# A minibinder for a peptidase S12 Pab87-related C-terminal domain

The site addressed here mixes two kinds of chemistry. Aromatic and aliphatic side chains, which gain from being covered, lie among carboxylates and hydroxyls, which are costly to bury without a polar partner. The target that presents this surface is a peptidase S12 Pab87-related C-terminal domain-containing protein from a Gammaproteobacteria bacterium, possibly just one domain of it. The binder is a helical protein of 66 residues.

Target sequence: MEQELRAVAKLSAEQLSRFAGAYEMPEYETFNVRVVGDYLEMASGSFDPPMMVLPKGSTEFFSVDDGEIVTFDVEGEEVLGFEVWSLRAERVRQ

Starting binder sequence: RFLSAKEIEKVLRKRGIKTIDELLKKHPEVKTAEEFKELLEKYGVDSSKVNDRMVTFLLKNHLKKQ

In silico complex, binder last:
């Protein structure tokens, strides 16, 4: 139960920065992901307060509040989207 | 302590429901977090282990579609 919270991976700010940006979840909301120190902050209209996620690996994160898993979809050096609660969000191109 | 969405959906699949979203779509009468949790209990999910943030997020979308 508590083991997931102790399995924090270490990612550099540069490694984390690749996940920052906007993501569109069809039929739901747009999420904004930003780097905050050693973790990511994920926000949308329904997330108050924003969800704080820590890395478990290079592309897998967990919510500090509830342990929910967020998995980013990476192809090469491109982050294509993420999945949370069995729902998928697609990266919005800048 | 909380059940993940995937763990909840594993329970729902025993009753022929693939996703939590599918369950909500079949129940337009559900309007509150309490009603949503009661619905999950009817399908065999221990509602005391259900993440309230997930419930609020999914319910907000459900209500917007009405």
């Amino acid at each position: 139960m508590e083991q997931e919270l102790r399995a924090v991976a270490k990612l550099s700010a540069e490694q984390l920065s690749r996940f920052a940006g906007a993501y569109e979840m069809p039929e739901y909301e747009t999420f904004n992901v930003r780097v905050v120190g050693d973790y990511l902050e994920m926000a949308s209209g329904s997330f108050d307060p924003p969800m704080m996620v820590l890395p478990k690996g290079s592309t897998e994160f967990f919510s500090v509040d509830d342990g929910e898993i967020v998995t980013f979809d990476v192809e090469g050096e491109e982050v294509l989207g993420f999945e949370v609660w069995s729902l998928r969000a697609e990266r919005v191109r800048q | 302590r909380f059940l993940s969405a995937k763990e909840i959906e594993k329970v729902l699949r025993k009753r022929g429901i693939k996703t939590i979203d599918e369950l909500l779509k079949k129940h337009p009468e559900v309007k509150t977090a309490e009603e949503f949790k009661e619905l999950l209990e009817k399908y065999g999910v221990d509602s005391s282990k259900v993440n309230d943030r997930m419930v609020t997020f999914l319910l907000k979308n459900h209500l917007k579609k009405q």

All structures and effects described here are computed predictions, with no binding measurements behind them. Each candidate carries one edit and is compared with the parent, meaning the best design up to that point.

In the starting model, the binder's helix 4 lies across a patch that includes the target's Tyr28, Phe31, Phe47 and Trp85. Helix 1 meets the target at Trp85 and Ser86, and helix 2 reaches its Glu27 and Tyr28.

## Helices 1 and 2

The first candidate, Glu22→Asp in helix 2, is predicted to bind about as well as the parent. Neither side chain makes a lasting contact with the target, and the edit shortens the residue while preserving its charge. The parent keeps Glu22.

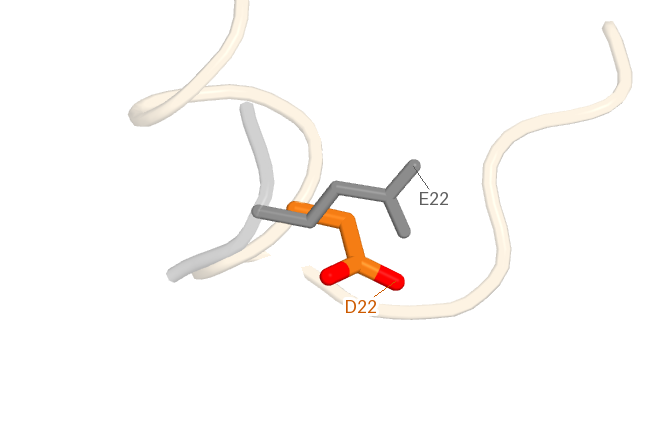
The Glu22→Asp edit, with the old side chain in gray and the new one in orange; target residues, blue in the close-ups, are too distant to be drawn here. Each close-up shows one of several predicted models, with close polar atoms joined by dashes; the text goes by what most predictions agree on, which may be fewer bonds.

Glu9→Gln, in helix 1, is predicted to be harmless but brings no gain. The glutamate forms a hydrogen bond with the target's Ser86, whereas the neutral amide only grazes that residue. This bond therefore seems to contribute little, and the edit is not adopted.

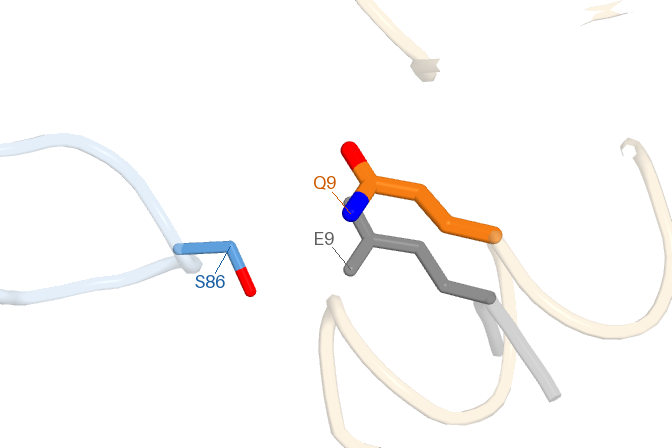
The Glu9→Gln edit beside the target's Ser86.

Ala5→Tyr, near the start of helix 1, is predicted to improve binding. Alanine simply rests against the target's Trp85. With tyrosine, the main chain at position 5 hydrogen-bonds to the main chain of Trp85, and the residue packs against the target's Leu87. Elsewhere, the binder's Lys64 gains a salt bridge to the target's Glu29, while its Glu9 and Asp21 give up their hydrogen bonds to Ser86 and Tyr28, respectively. The backbone pairing and new nonpolar contact plausibly outweigh these losses. This candidate becomes the parent.

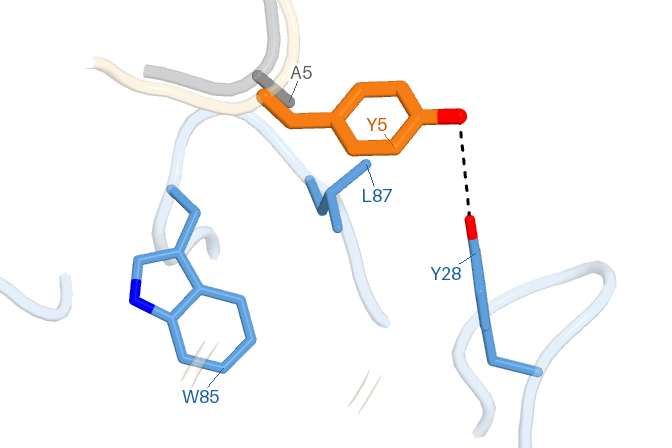
The Ala5→Tyr edit with the target's Tyr28, Trp85 and Leu87, the old binder superposed on the new pose.

## Around the target's Asp65, Asp66 and Glu68

With Asn51→Gln, in the loop before helix 4, the binder is predicted to bind far worse. In the parent, Asn51 hydrogen-bonds to the target's Asp66 and Glu68. The glutamine candidate has no reliably modelled placement on the target, so its contacts cannot be read. Since the amide group is unchanged, a likely explanation is that the extra methylene spoils its fit to the carboxylates. Asn51 stays.

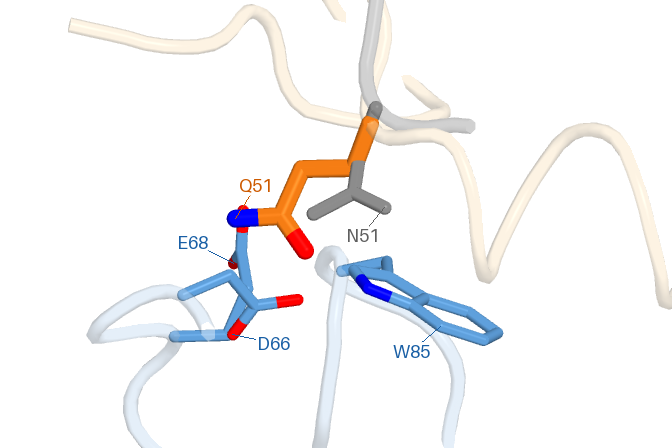
The Asn51→Gln edit, placed on the parent's pose, with the target's Asp66, Glu68 and Trp85.

Arg53→Met, in helix 4, is predicted to be very harmful. The arginine packs against the target's Phe47, Met51 and Trp85, donates a hydrogen bond to the backbone of Pro49 and forms a salt bridge with Asp65. Methionine still lies against Phe47 and Trp85 and reaches Phe31, but it leaves Met51 and can make neither polar interaction. Nonpolar packing alone appears insufficient here, and the candidate is dropped.

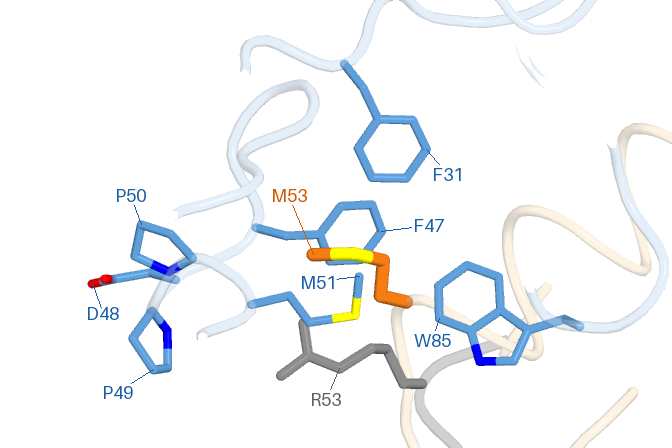
The Arg53→Met edit among the target's Phe31, Phe47, Asp48, Pro49, Pro50, Met51 and Trp85.

Tyr5→His is predicted to impair binding severely. Histidine still touches the target's Trp85, but it loses the backbone pairing with that residue and the contact with Leu87. It instead engages the target's Glu68, hydrogen-bonding through both main chain and side chain, and the whole binder shifts.

The new pose adds contacts from the binder's Phe2, Ser4 and Phe57 to the target's Asp65, Glu68 and Tyr28, respectively. However, the binder's Asn51 no longer bonds to Glu68, its Arg53 leaves Met51, and its Phe57 leaves Ser46. The imidazole may favor an acidic partner at the expense of a better overall arrangement. The parent retains Tyr5.

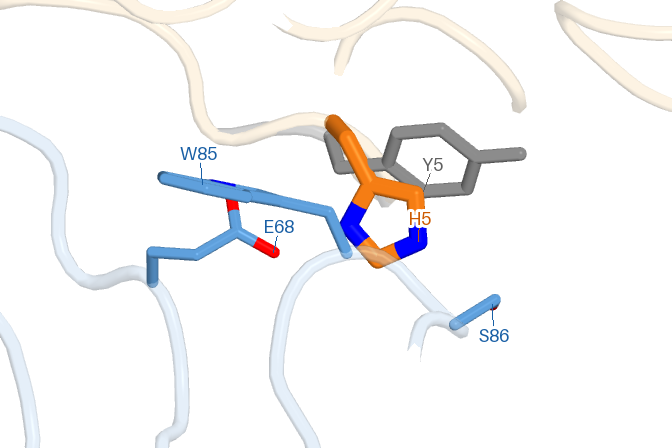
The Tyr5→His edit with the target's Glu68, Trp85 and Ser86, the old binder superposed on the new pose.

## The Trp85 loop and its surroundings

The candidate with Ser4→Asp, just before helix 1, is predicted to bind better. Serine touches only the target's Trp85. Aspartate preserves that contact and also packs against Ser86 and hydrogen-bonds to it. This added link probably helps secure the binder's N-terminal segment to the target loop. Asp4 is carried forward.

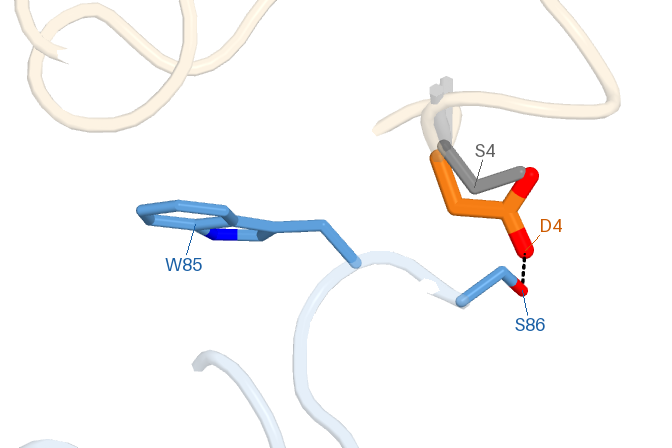
The Ser4→Asp edit next to the target's Trp85 and Ser86.

Arg53→Lys is predicted to make binding much worse. Lysine maintains the hydrogen bond to the backbone of the target's Pro49 and the contact with Met51, but loses the packing on Phe47 and Trp85 and the salt bridge to Asp65. The binder's Asn61 also loses its hydrogen bond to the target's Glu29. Together with the methionine result, this suggests that the position needs both the reach and the flat, charged guanidinium group of arginine. Arg53 remains.

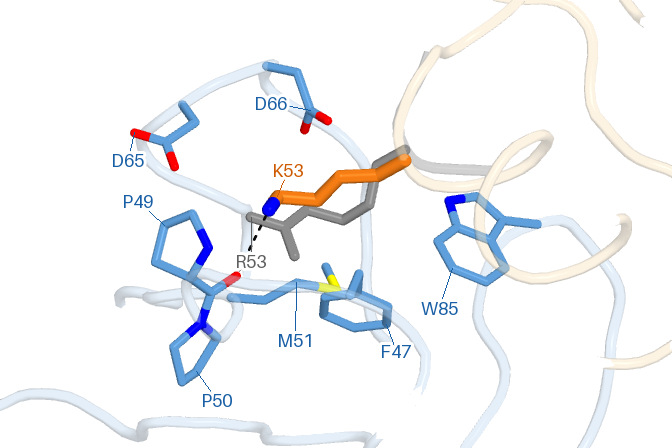
The Arg53→Lys edit with the target's Phe47, Pro49, Pro50, Met51, Asp65, Asp66 and Trp85.

Phe57→Arg, one turn further along helix 4, is predicted to impair binding greatly. The phenylalanine sits in a pocket formed by the target's Met25, Tyr28, Glu29, Phe31, Ser46, Phe47 and Trp85. With arginine, the prediction does not settle on a trustworthy complex. Burying a charge in this largely nonpolar pocket is probably too costly, even with Glu29 at its edge. The edit is rejected.

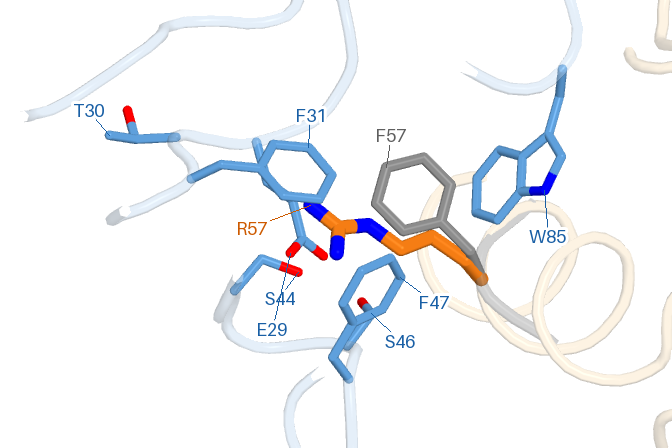
The Phe57→Arg edit, placed on the parent's pose, with the target's Glu29, Thr30, Phe31, Ser44, Ser46, Phe47 and Trp85.

In the N-terminal loop, Phe2→Leu is predicted to be harmful. The parent's phenyl ring lies against the target's Glu68, which leucine hardly reaches. The smaller, branched side chain presumably covers less of this edge of the site, so Phe2 is kept.

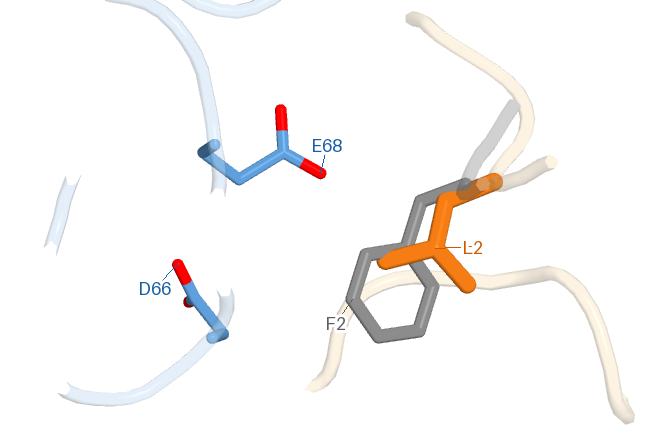
The Phe2→Leu edit near the target's Asp66 and Glu68.

Asp4→Asn is predicted to leave binding essentially unchanged. Like aspartate, asparagine packs against the target's Trp85 and Ser86 and hydrogen-bonds to the latter. The advantage over serine thus seems to come from shape and hydrogen bonding rather than negative charge. The parent continues with Asp4.

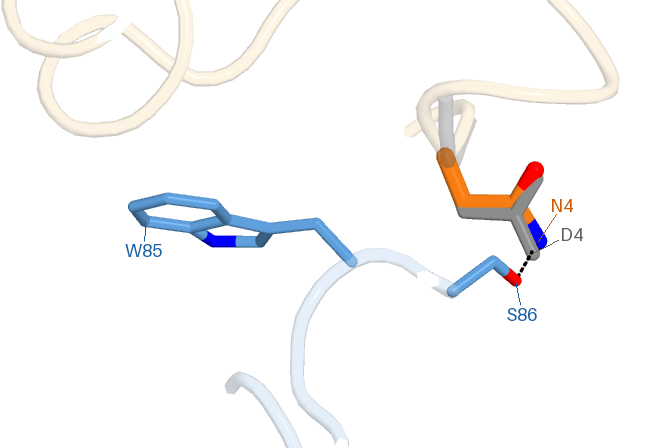
The Asp4→Asn edit beside the target's Trp85 and Ser86.

Lys6→Glu, a charge reversal in helix 1, is predicted to be harmless. Both residues rest against the target's Ser86 without forming a salt bridge, which may explain why the sign of the charge matters little. With nothing gained, Lys6 stays.

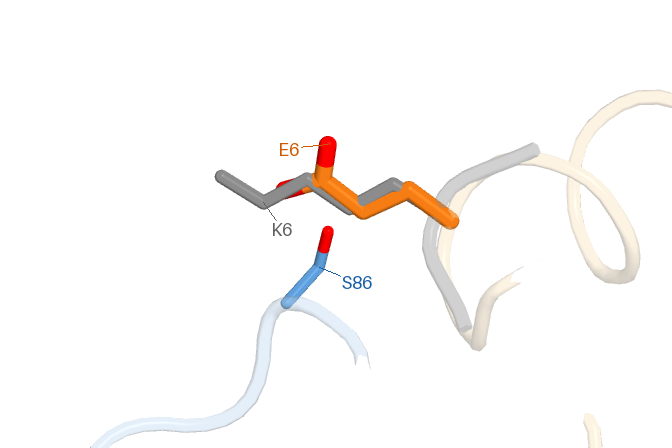
The Lys6→Glu edit alongside the target's Ser86.

The Phe57→Glu candidate is predicted to bind far worse than the parent. It removes the ring from the target's aromatic pocket, and no dependable pose emerges. A carboxylate there would have to shed water and sit near the target's Glu29. Since charges of both signs fare badly, the loss of a large nonpolar group is the likely common cause. Phe57 is retained.

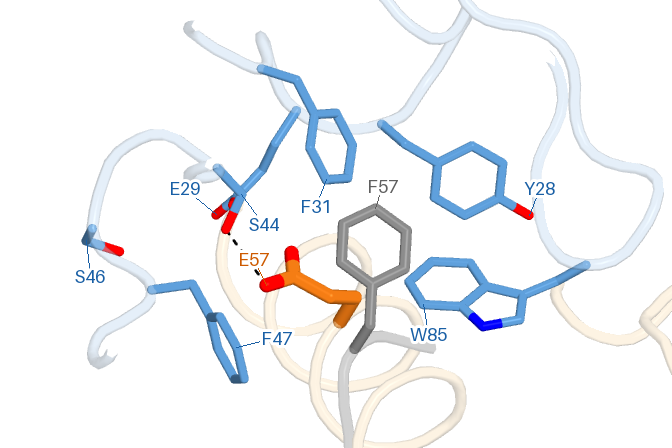
The Phe57→Glu edit with the target's Tyr28, Glu29, Phe31, Ser44, Ser46, Phe47 and Trp85.

Met54→Gln, also in helix 4, is predicted to be strongly harmful. Both side chains pack against the target's Trp85, and the only contact lost is between the binder's Phe2 and the target's Glu68. These contacts do not account for so large an effect. One possibility is that a polar amide is poorly suited to the sheltered space beside the indole ring. The parent keeps Met54.

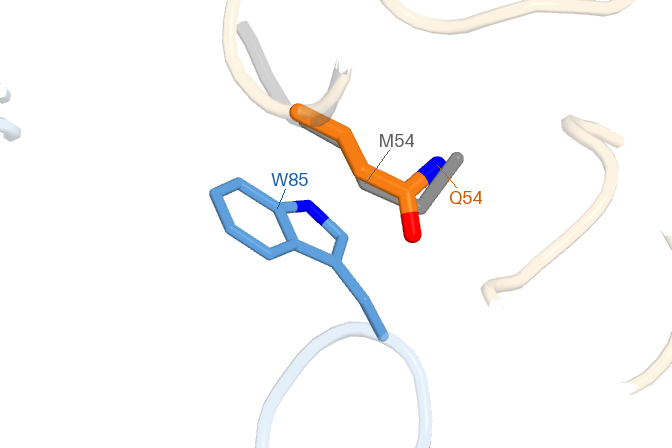
The Met54→Gln edit against the target's Trp85.

## The rim near the target's Leu87 and Glu29

Tyr5→Val is predicted to be helpful. Valine makes the same backbone hydrogen bond to the target's Trp85 and likewise packs against Leu87, so the contacts alone do not explain the gain. They do show that neither interaction requires an aromatic ring. A compact nonpolar group may fit more easily than tyrosine, while reaching further than alanine and offering Glu68 no polar partner as histidine does. This candidate becomes the parent.

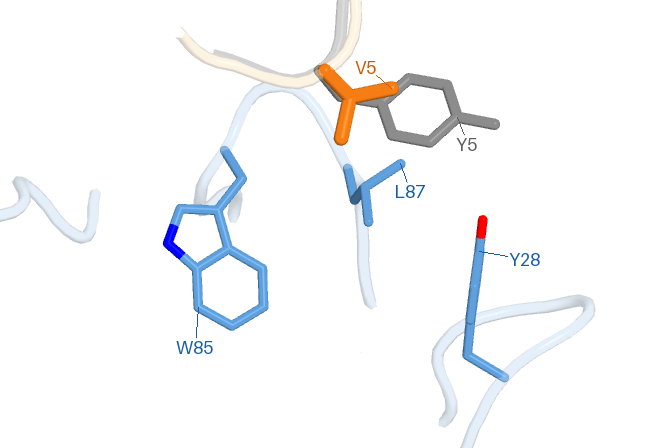
The Tyr5→Val edit with the target's Tyr28, Trp85 and Leu87.

Asn61→Gln, late in helix 4, is predicted to impair binding. Both amides pack against the target's Tyr28 and Glu29 and hydrogen-bond to Glu29, and glutamine adds a bond to Ser46. The contacts offer no clear reason for the decline, although a longer side chain may be more costly to hold in place. The edit is not taken up.

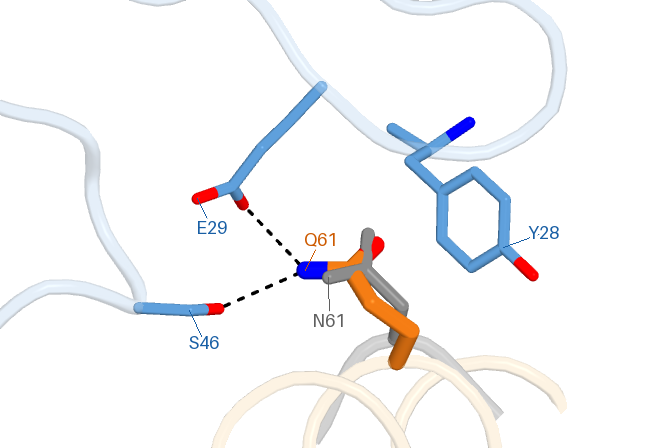
The Asn61→Gln edit among the target's Tyr28, Glu29 and Ser46.

## The whole interface

The best design overall is the Tyr5→Val candidate, which differs from the start by Ser4→Asp and Ala5→Val. It is predicted to bind far better than the starting binder, and its interface is modelled with confidence.

Final binder sequence: RFLDVKEIEKVLRKRGIKTIDELLKKHPEVKTAEEFKELLEKYGVDSSKVNDRMVTFLLKNHLKKQ

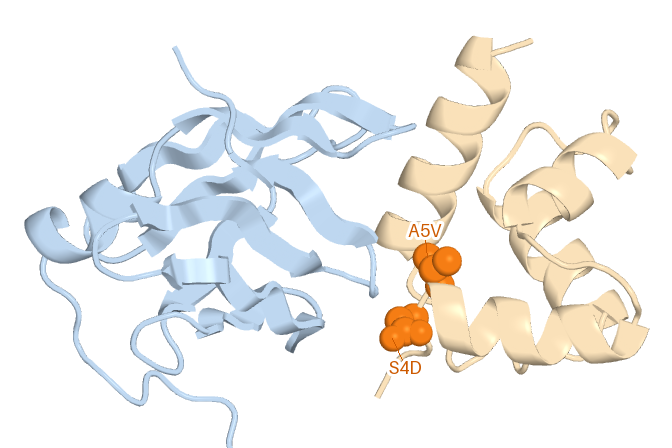
The final complex, with the target in pale blue, the binder in pale orange and the side chains that differ from the start as orange spheres.

The predictions favor a binder anchored by helix 4, with a large nonpolar ring at position 57 in the target's aromatic pocket and methionine at 54 against Trp85. They favor arginine at 53, where it combines aromatic packing with polar links to the target's Pro49 backbone and Asp65. The short amide of asparagine is preferred both at 51, facing the target's Asp66 and Glu68, and at 61, facing its Glu29.

At the binder's N-terminus, the models favor phenylalanine at position 2 and aspartate or asparagine at 4 to bond with the target's Ser86. Valine does best at 5, where the main chain pairs with the target's Trp85 and the residue meets Leu87. Positions 6, 9 and 22 tolerate the edits tried.

The changes to avoid, by these predictions, are a charge at 57, a polar amide at 54, lysine or methionine at 53, longer amides at 51 and 61, histidine at 5 and leucine at 2.